Student: The target is a PTS EIIB type-2 domain-containing protein, possibly just one domain of it. Its sequence is: MKILAVCGFGVGSSMVLKMSIDKVVKELGVKATVENTDLSTAKATQADVYFTSNELLPELKASVTSPVYPIKKYMDTEEVKQQLETFLAEKGV

The starting minibinder, 91 residues long, is: SVRDEVREAIEEVKRRSRRQRRRASGEDARLYREIVDLLDELAEKIKGWSEEDAFKILLTFLRHFLRYVETGDIEMVRGFSRSLEVVFLNQ

Here is the predicted structure of the unmutated complex.
């Protein structure tokens, strides 16, 4: 499973989001590759699920076919966990 | 402790930013000044933190930030400075 952390604030912010996702993936025992990138690269990159800000959500969602979820607080691993669990439940995993 | 490592990292990024500021001019010098001010604010804000995972994330962020400040990669420094403000200070 490939997870993409997408942010427009700058390289440092997508890295923080990636680190939060990595912690949740490890906690849940999910086998996933987590990568961070910017919006323009994300639009051209296939992933199983995308996590991004509320600001980028509409543009990214319009450009990709896989689910896109918003994260308000990138350091909030409980928020990230809730969104990932929602994705996994919808996928039937 | 990870709290001590974060405090040390904050001070190291501040020291290197002050050095870079003396070598810079215009907008770059202002950026390094702002970074020192943001890090002072961060040092105060983390006094209320209790979660070890938050400190670990911040430590990793600061270590990457330090590398870019040390090399003077101004575009990466600007990106990390904005991320510091938005992710760690305004949440």
């Amino acid at each position: 499973m490939k997870i993409l952390a997408v942010c427009g604030f700058g390289v440092g912010s997508s890295m923080v989001l990636k680190m939060s996702i990595d912690k949740v993936v490890k906690e849940l025992g999910v086998k996933a590759t987590v990568e961070n990138t910017d919006l323009s690269t994300a639009k051209a990159t296939q992933a199983d699920v995308y996590f991004t800000s509320n600001e980028l959500l509409p543009e990214l969602k319009a450009s990709v076919t896989s689910p896109v979820y918003p994260i308000k607080k990138y350091m909030d691993t409980e928020e990230v966990k809730q969104q990932l669990e929602t994705f996994l439940a919808e996928k039937g995993v | 402790s990870v709290r001590d490592e974060v405090r040390e990292a904050i001070e190291e990024v501040k020291r290197r930013s002050r050095r870079q500021r003396r070598r810079a001019s215009g907008e770059d010098a202002r950026l390094y000044r702002e970074i020192v001010d943001l890090l002072d604010e961060l040092a105060e804000k983390i006094k209320g933190w209790s979660e070890e995972d938050a400190f670990k994330i911040l430590l990793t962020f600061l270590r990457h930030f330090l590398r870019y400040v040390e090399t003077g990669d101004i575009e990466m420094v600007r990106g990390f400075s904005r991320s510091l403000e938005v992710v760690f200070l305004n949440q």

Where does it sit?

Tutor: Against the target's loop from F9 to V11, the helix from G12 to K23, and the loop from K72 to M75. Every structure and binding effect we discuss is computed rather than measured.

Student: Should I expect the binder changes F61V and S83N to leave binding intact, or alter it?

Tutor: Alter it, much for the worse, in the prediction. Binder F61 rests on target G12, M15 and V16, while S83 hydrogen-bonds to the backbone of target S13. The new design has no reliable placement. Valine may underfill one spot and asparagine crowd the other, but their effects can't be separated. The starting design remains the parent, the best so far.

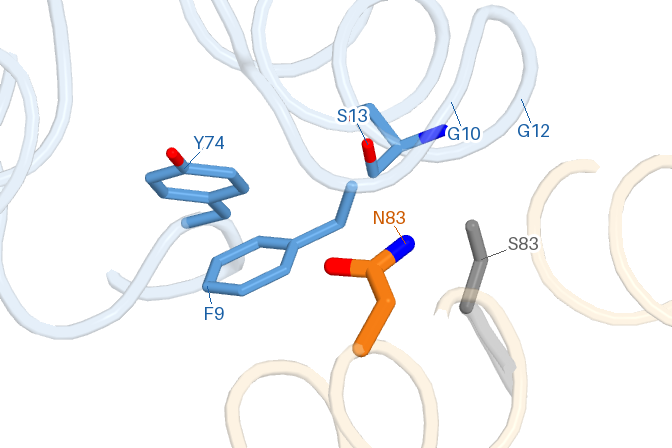
S83N near target F9, G10, G12 and S13, with the old side chain gray, the new one orange and target residues blue. Here and below, any dashes link polar atoms that lie close in one sampled model; only those that persist from model to model count as bonds in the text.

Student: If T71A were the only difference from the parent, would binding remain the same?

Tutor: No, predicted binding rises greatly, and this becomes the parent. Neither residue at this helix 3 position keeps contact with the target. Binder Q91 gains packing on target Y74, which hardly explains so much. Alanine favors helices, so it may steady the binder.

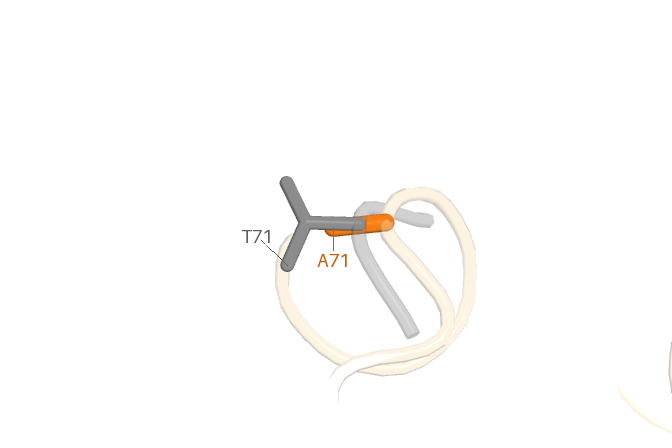
T71A, with no target residue close enough to draw.

Student: Would a design with D53A, H64N, R82N and Q91R be a stronger or weaker candidate?

Tutor: Far weaker, by prediction, with no convincing bound arrangement, so the parent stays. There, D53 forms a salt bridge with target K23, H64 touches target M15, R82 touches target F9, and Q91 hydrogen-bonds to the target backbone at K72 and Y74. Disturbing any of these could contribute.

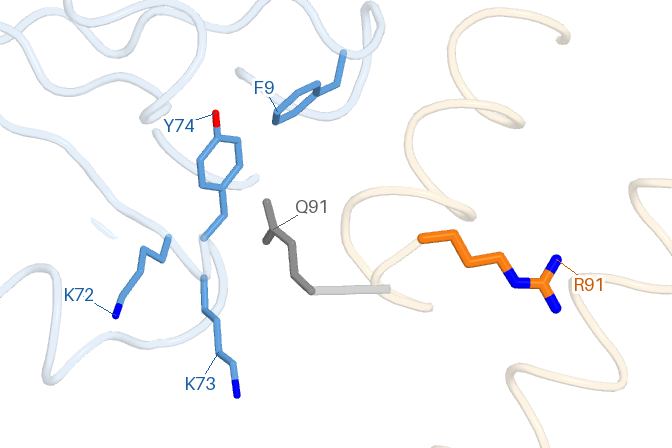
Q91R laid onto the parent's pose, near target F9, K72, K73 and Y74.

Student: How would K56Q, I57V, F80Y and F88D affect the interaction?

Tutor: They are expected to weaken it severely and are dropped. The binder's placement becomes uncertain. In the parent, K56 has no steady partner, but I57 meets target M19 and M75, F80 covers target V11, G12 and M15, and F88 meets target V16 and M75. Smaller or more polar side chains probably suit this greasy surface poorly.

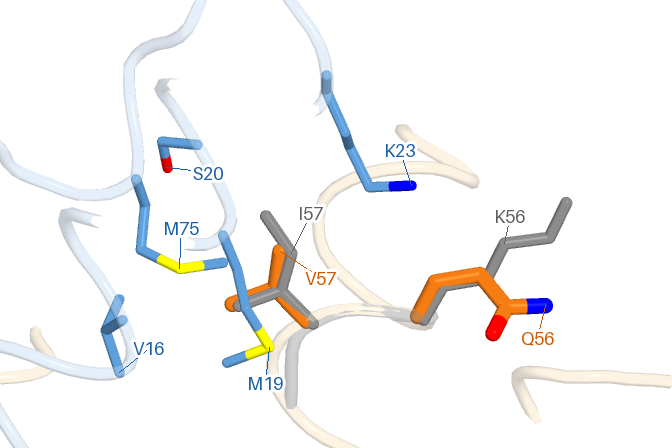
I57V and K56Q laid onto the parent's pose, near target V16, M19, K23 and M75.

Student: Should G79Q with R82K leave binding intact?

Tutor: Yes, predicted binding is about the same, and the parent stays. In helix 4, Q79 packs against target G10 and hydrogen-bonds to the V11 backbone, while K82 only grazes target F9, where arginine packs. Gain and loss may cancel, or both may be minor.

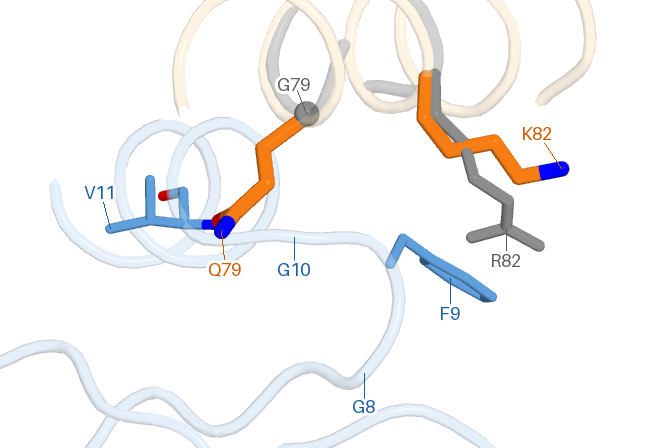
G79Q and R82K near target G8, F9, G10 and V11.

Student: With S25R, E27A, E52R and K56E, would binding remain the same?

Tutor: No, modelled binding increases, and all four carry forward. E56 in helix 3 forms a salt bridge with target K23, which lysine cannot do, and binder I57 gains contact with target S20. The charge pairing is a plausible cause, though it isn't isolated from the other three changes, which have no lasting target contacts.

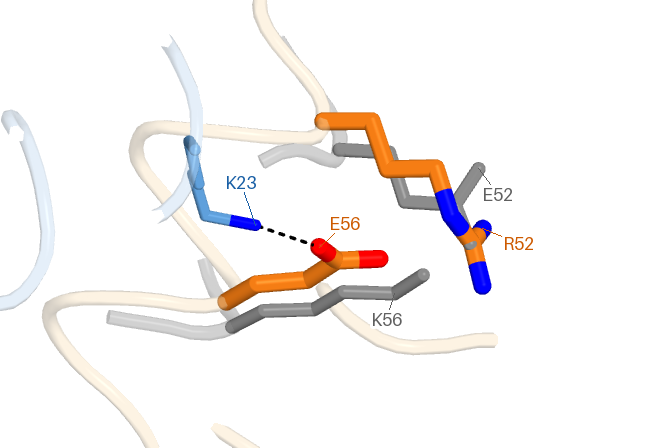
K56E and E52R, with target K23.

Student: Would I57L with F88V make a stronger or weaker candidate?

Tutor: Much weaker, the prediction suggests, and neither is kept. Binder I57 fits among target V16, M19, S20 and K23, and F88 spans target V16 and M75. The replacements are still hydrophobic, yet no dependable pose emerges, so shape and size probably matter at one or both positions.

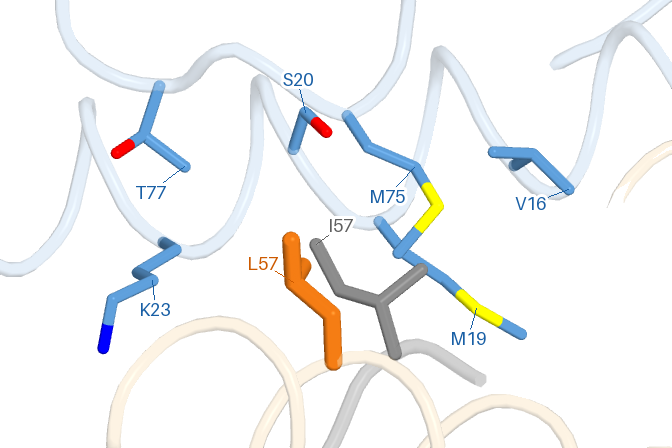
I57L among target V16, M19, S20, K23 and M75.

Student: How would D4A affect the interaction?

Tutor: It likely wouldn't: the prediction is about level, and the parent stays. Neither aspartate nor alanine at this helix 1 position engages the target.

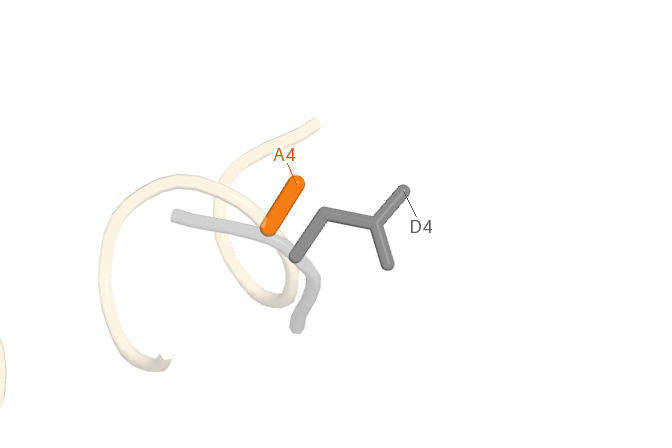
D4A, with no target residue near enough to show.

Student: Should I expect T60V and Q91F to preserve binding, or alter it?

Tutor: Alter it, with a large predicted loss, so both are discarded. Binder V60 touches target M19 as threonine does. At the binder's end, F91 lies against target M75 and D76, giving up glutamine's backbone hydrogen bonds to target K72 and Y74. That loss is the likelier cause, though T60V may contribute.

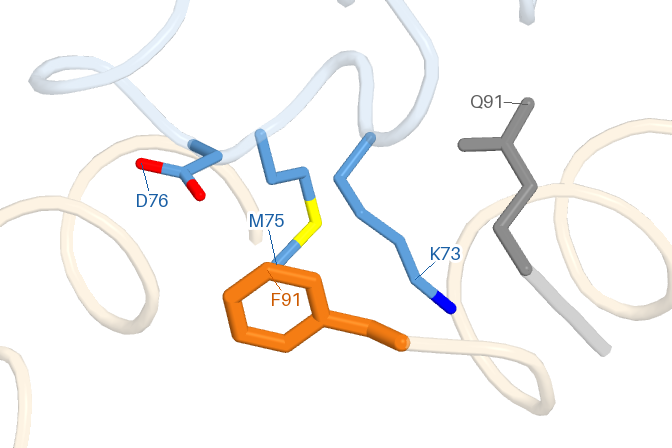
Q91F near target K73, M75 and D76, with the old binder laid onto the new pose.

Student: If E51S and V86F were the only differences, would binding stay the same?

Tutor: No, computed binding increases, making this the parent. V86 in helix 4 has no steady contact in the preceding parent, whereas F86 reaches target F9 and Y74. Binder D53 also gains a hydrogen bond to target T77, and S83 one to the backbone of target G10. Aromatic packing plausibly helps, although an indirect effect of E51S, in a loop without target contacts, can't be excluded.

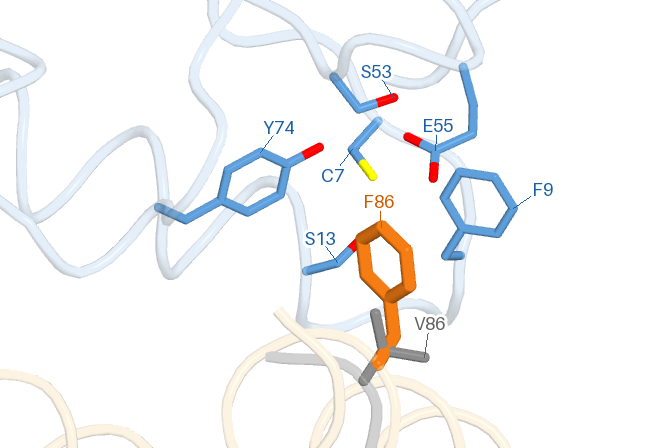
V86F near target F9, S13, E55 and Y74.

Student: Would D53E with S83M be a stronger or weaker candidate?

Tutor: Far weaker, as modelled, with no trustworthy placement, so the parent stands. Binder S83 hydrogen-bonds along the target backbone from F9 to S13, and methionine is bulkier and has no hydroxyl. Glutamate keeps D53's charge, but its length may upset the contacts with target K23 and T77. Either could be responsible.

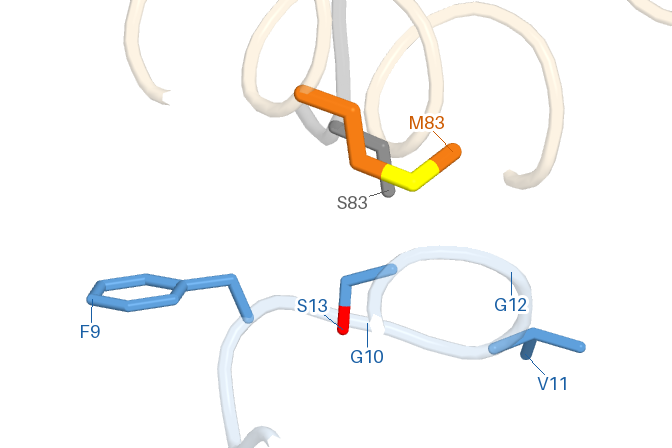
S83M beside target F9, G10, V11, G12 and S13.

Student: How would F86Y affect the interaction?

Tutor: Hardly at all in the prediction, so F86 stays. Tyrosine keeps the packing on target F9 and Y74 and adds a hydrogen bond to target E55. That bond may only repay the cost of taking polar groups out of water.

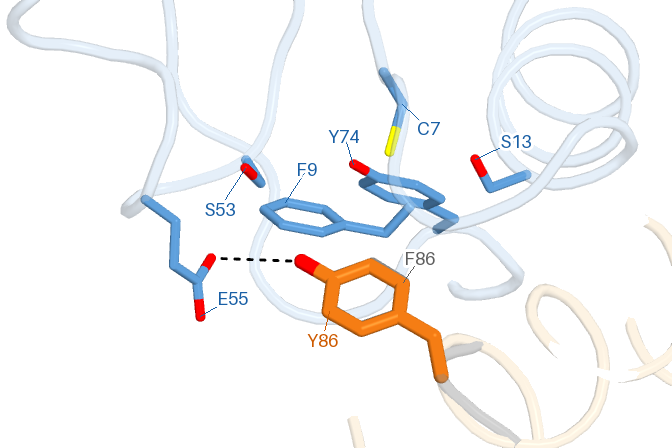
F86Y near target F9, E55 and Y74.

Student: Should I expect F61I to leave binding intact?

Tutor: No, predicted binding worsens, and F61 stays. Isoleucine in helix 3 still touches target M15 and V16 but misses G12. Binder M76, F80 and S83 also lose contacts, although I57 gains target V16. The flat ring probably fills the space over the glycine better than a shorter, branched side chain.

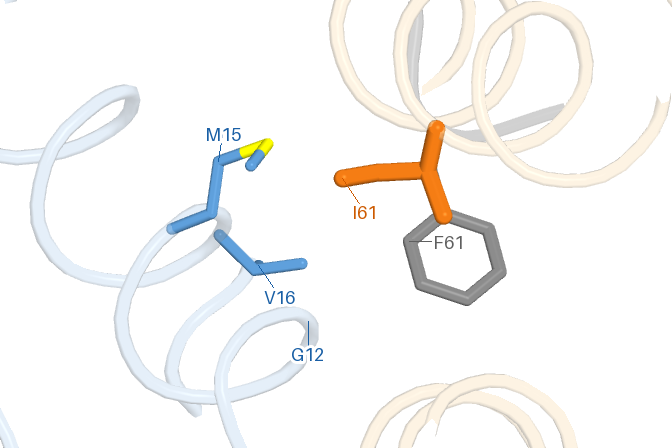
F61I facing target G12, M15 and V16.

Student: With A54M, F61W, F86L and F88Q, would binding remain the same?

Tutor: No, it is predicted to fall sharply, and none is kept. Binder M54 still touches target M75, while W61 trades target M15 for M19 and hydrogen-bonds to the G12 backbone. L86 loses target Y74, and Q88 loses target V16 and M75. The reduced packing may outweigh the new bond, but no single change can be blamed.

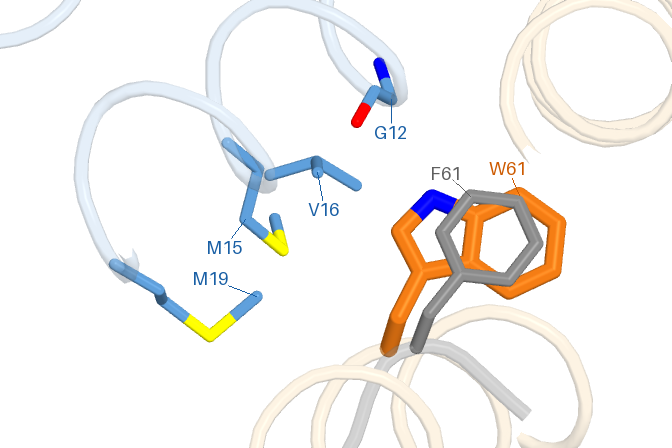
F61W facing target G12, M15, V16 and M19.

Student: Would Q91W be a stronger or weaker candidate?

Tutor: Much weaker, by computation, so the parent stays. Tryptophan touches target K73 and M75 but loses glutamine's packing and backbone hydrogen bond at target Y74. Binder F61 loses target V16, and S83 loses bonds to target G10 and G12 while gaining one to S13. The large ring may shift the whole interface.

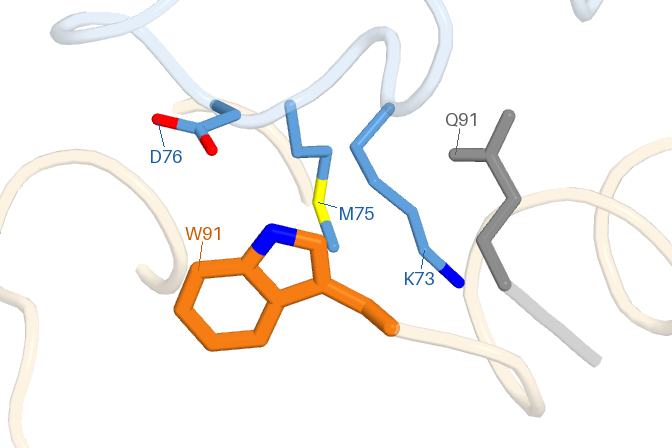
Q91W near target K73, M75 and D76, with the old binder laid onto the new pose.

Student: How would Q91R alone affect the interaction?

Tutor: It is predicted to weaken it greatly and is dropped. Arginine keeps none of glutamine's hold on target K73 and Y74, perhaps because K73 is also positive. Despite some gains elsewhere, binder D53 loses target T77, and S83 its bond to target G10. Since phenylalanine and tryptophan also forfeit the Y74 backbone bond, glutamine's length and amide probably matter.

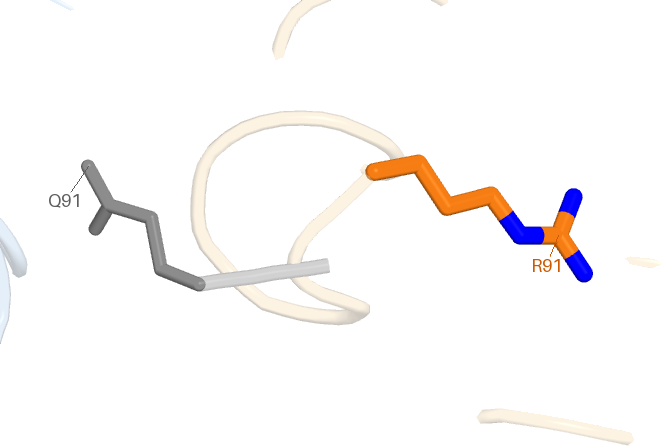
Q91R with the old binder laid onto the new pose and no target residue close enough to draw.

Student: Which design is best overall?

Tutor: The one carrying S25R, E27A, E51S, E52R, K56E, T71A and V86F. It is predicted to bind far better than the start, with a confidently modelled interface. Its sequence is: SVRDEVREAIEEVKRRSRRQRRRARGADARLYREIVDLLDELAEKIKGWSSRDAFEILLTFLRHFLRYVEAGDIEMVRGFSRSLEFVFLNQ

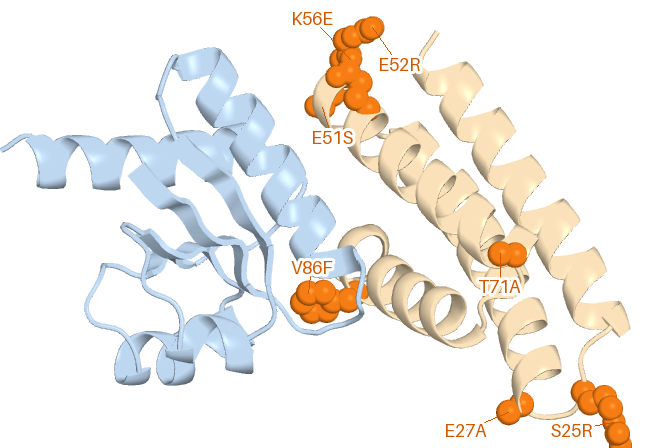
The final complex, with the target pale blue, the binder pale orange and side chains that differ from the start as orange spheres.

Student: What does this target want from a binder?

Tutor: The predictions favor a closely fitted hydrophobic face on helices 3 and 4, with binder I57, F61, F80, V87 and F88 covering target G12, M15, V16, M19 and M75. Of these, only F61 is supported by a change made alone. At binder position 86, phenylalanine or tyrosine suits target F9 and Y74.

Around that face, they favor small, polar S83 against the target backbone from F9 to S13, acidic D53 and E56 beside target K23, and Q91 at the backbone of target Y74. The evidence for positions 53, 56 and 83 comes from combined changes. Alanine is favored at binder position 71, though it makes no steady contact.

They argue against shrinking F61 or replacing Q91 with an aromatic residue or arginine and, less directly, against enlarging S83 or putting a smaller or polar side chain in place of F88.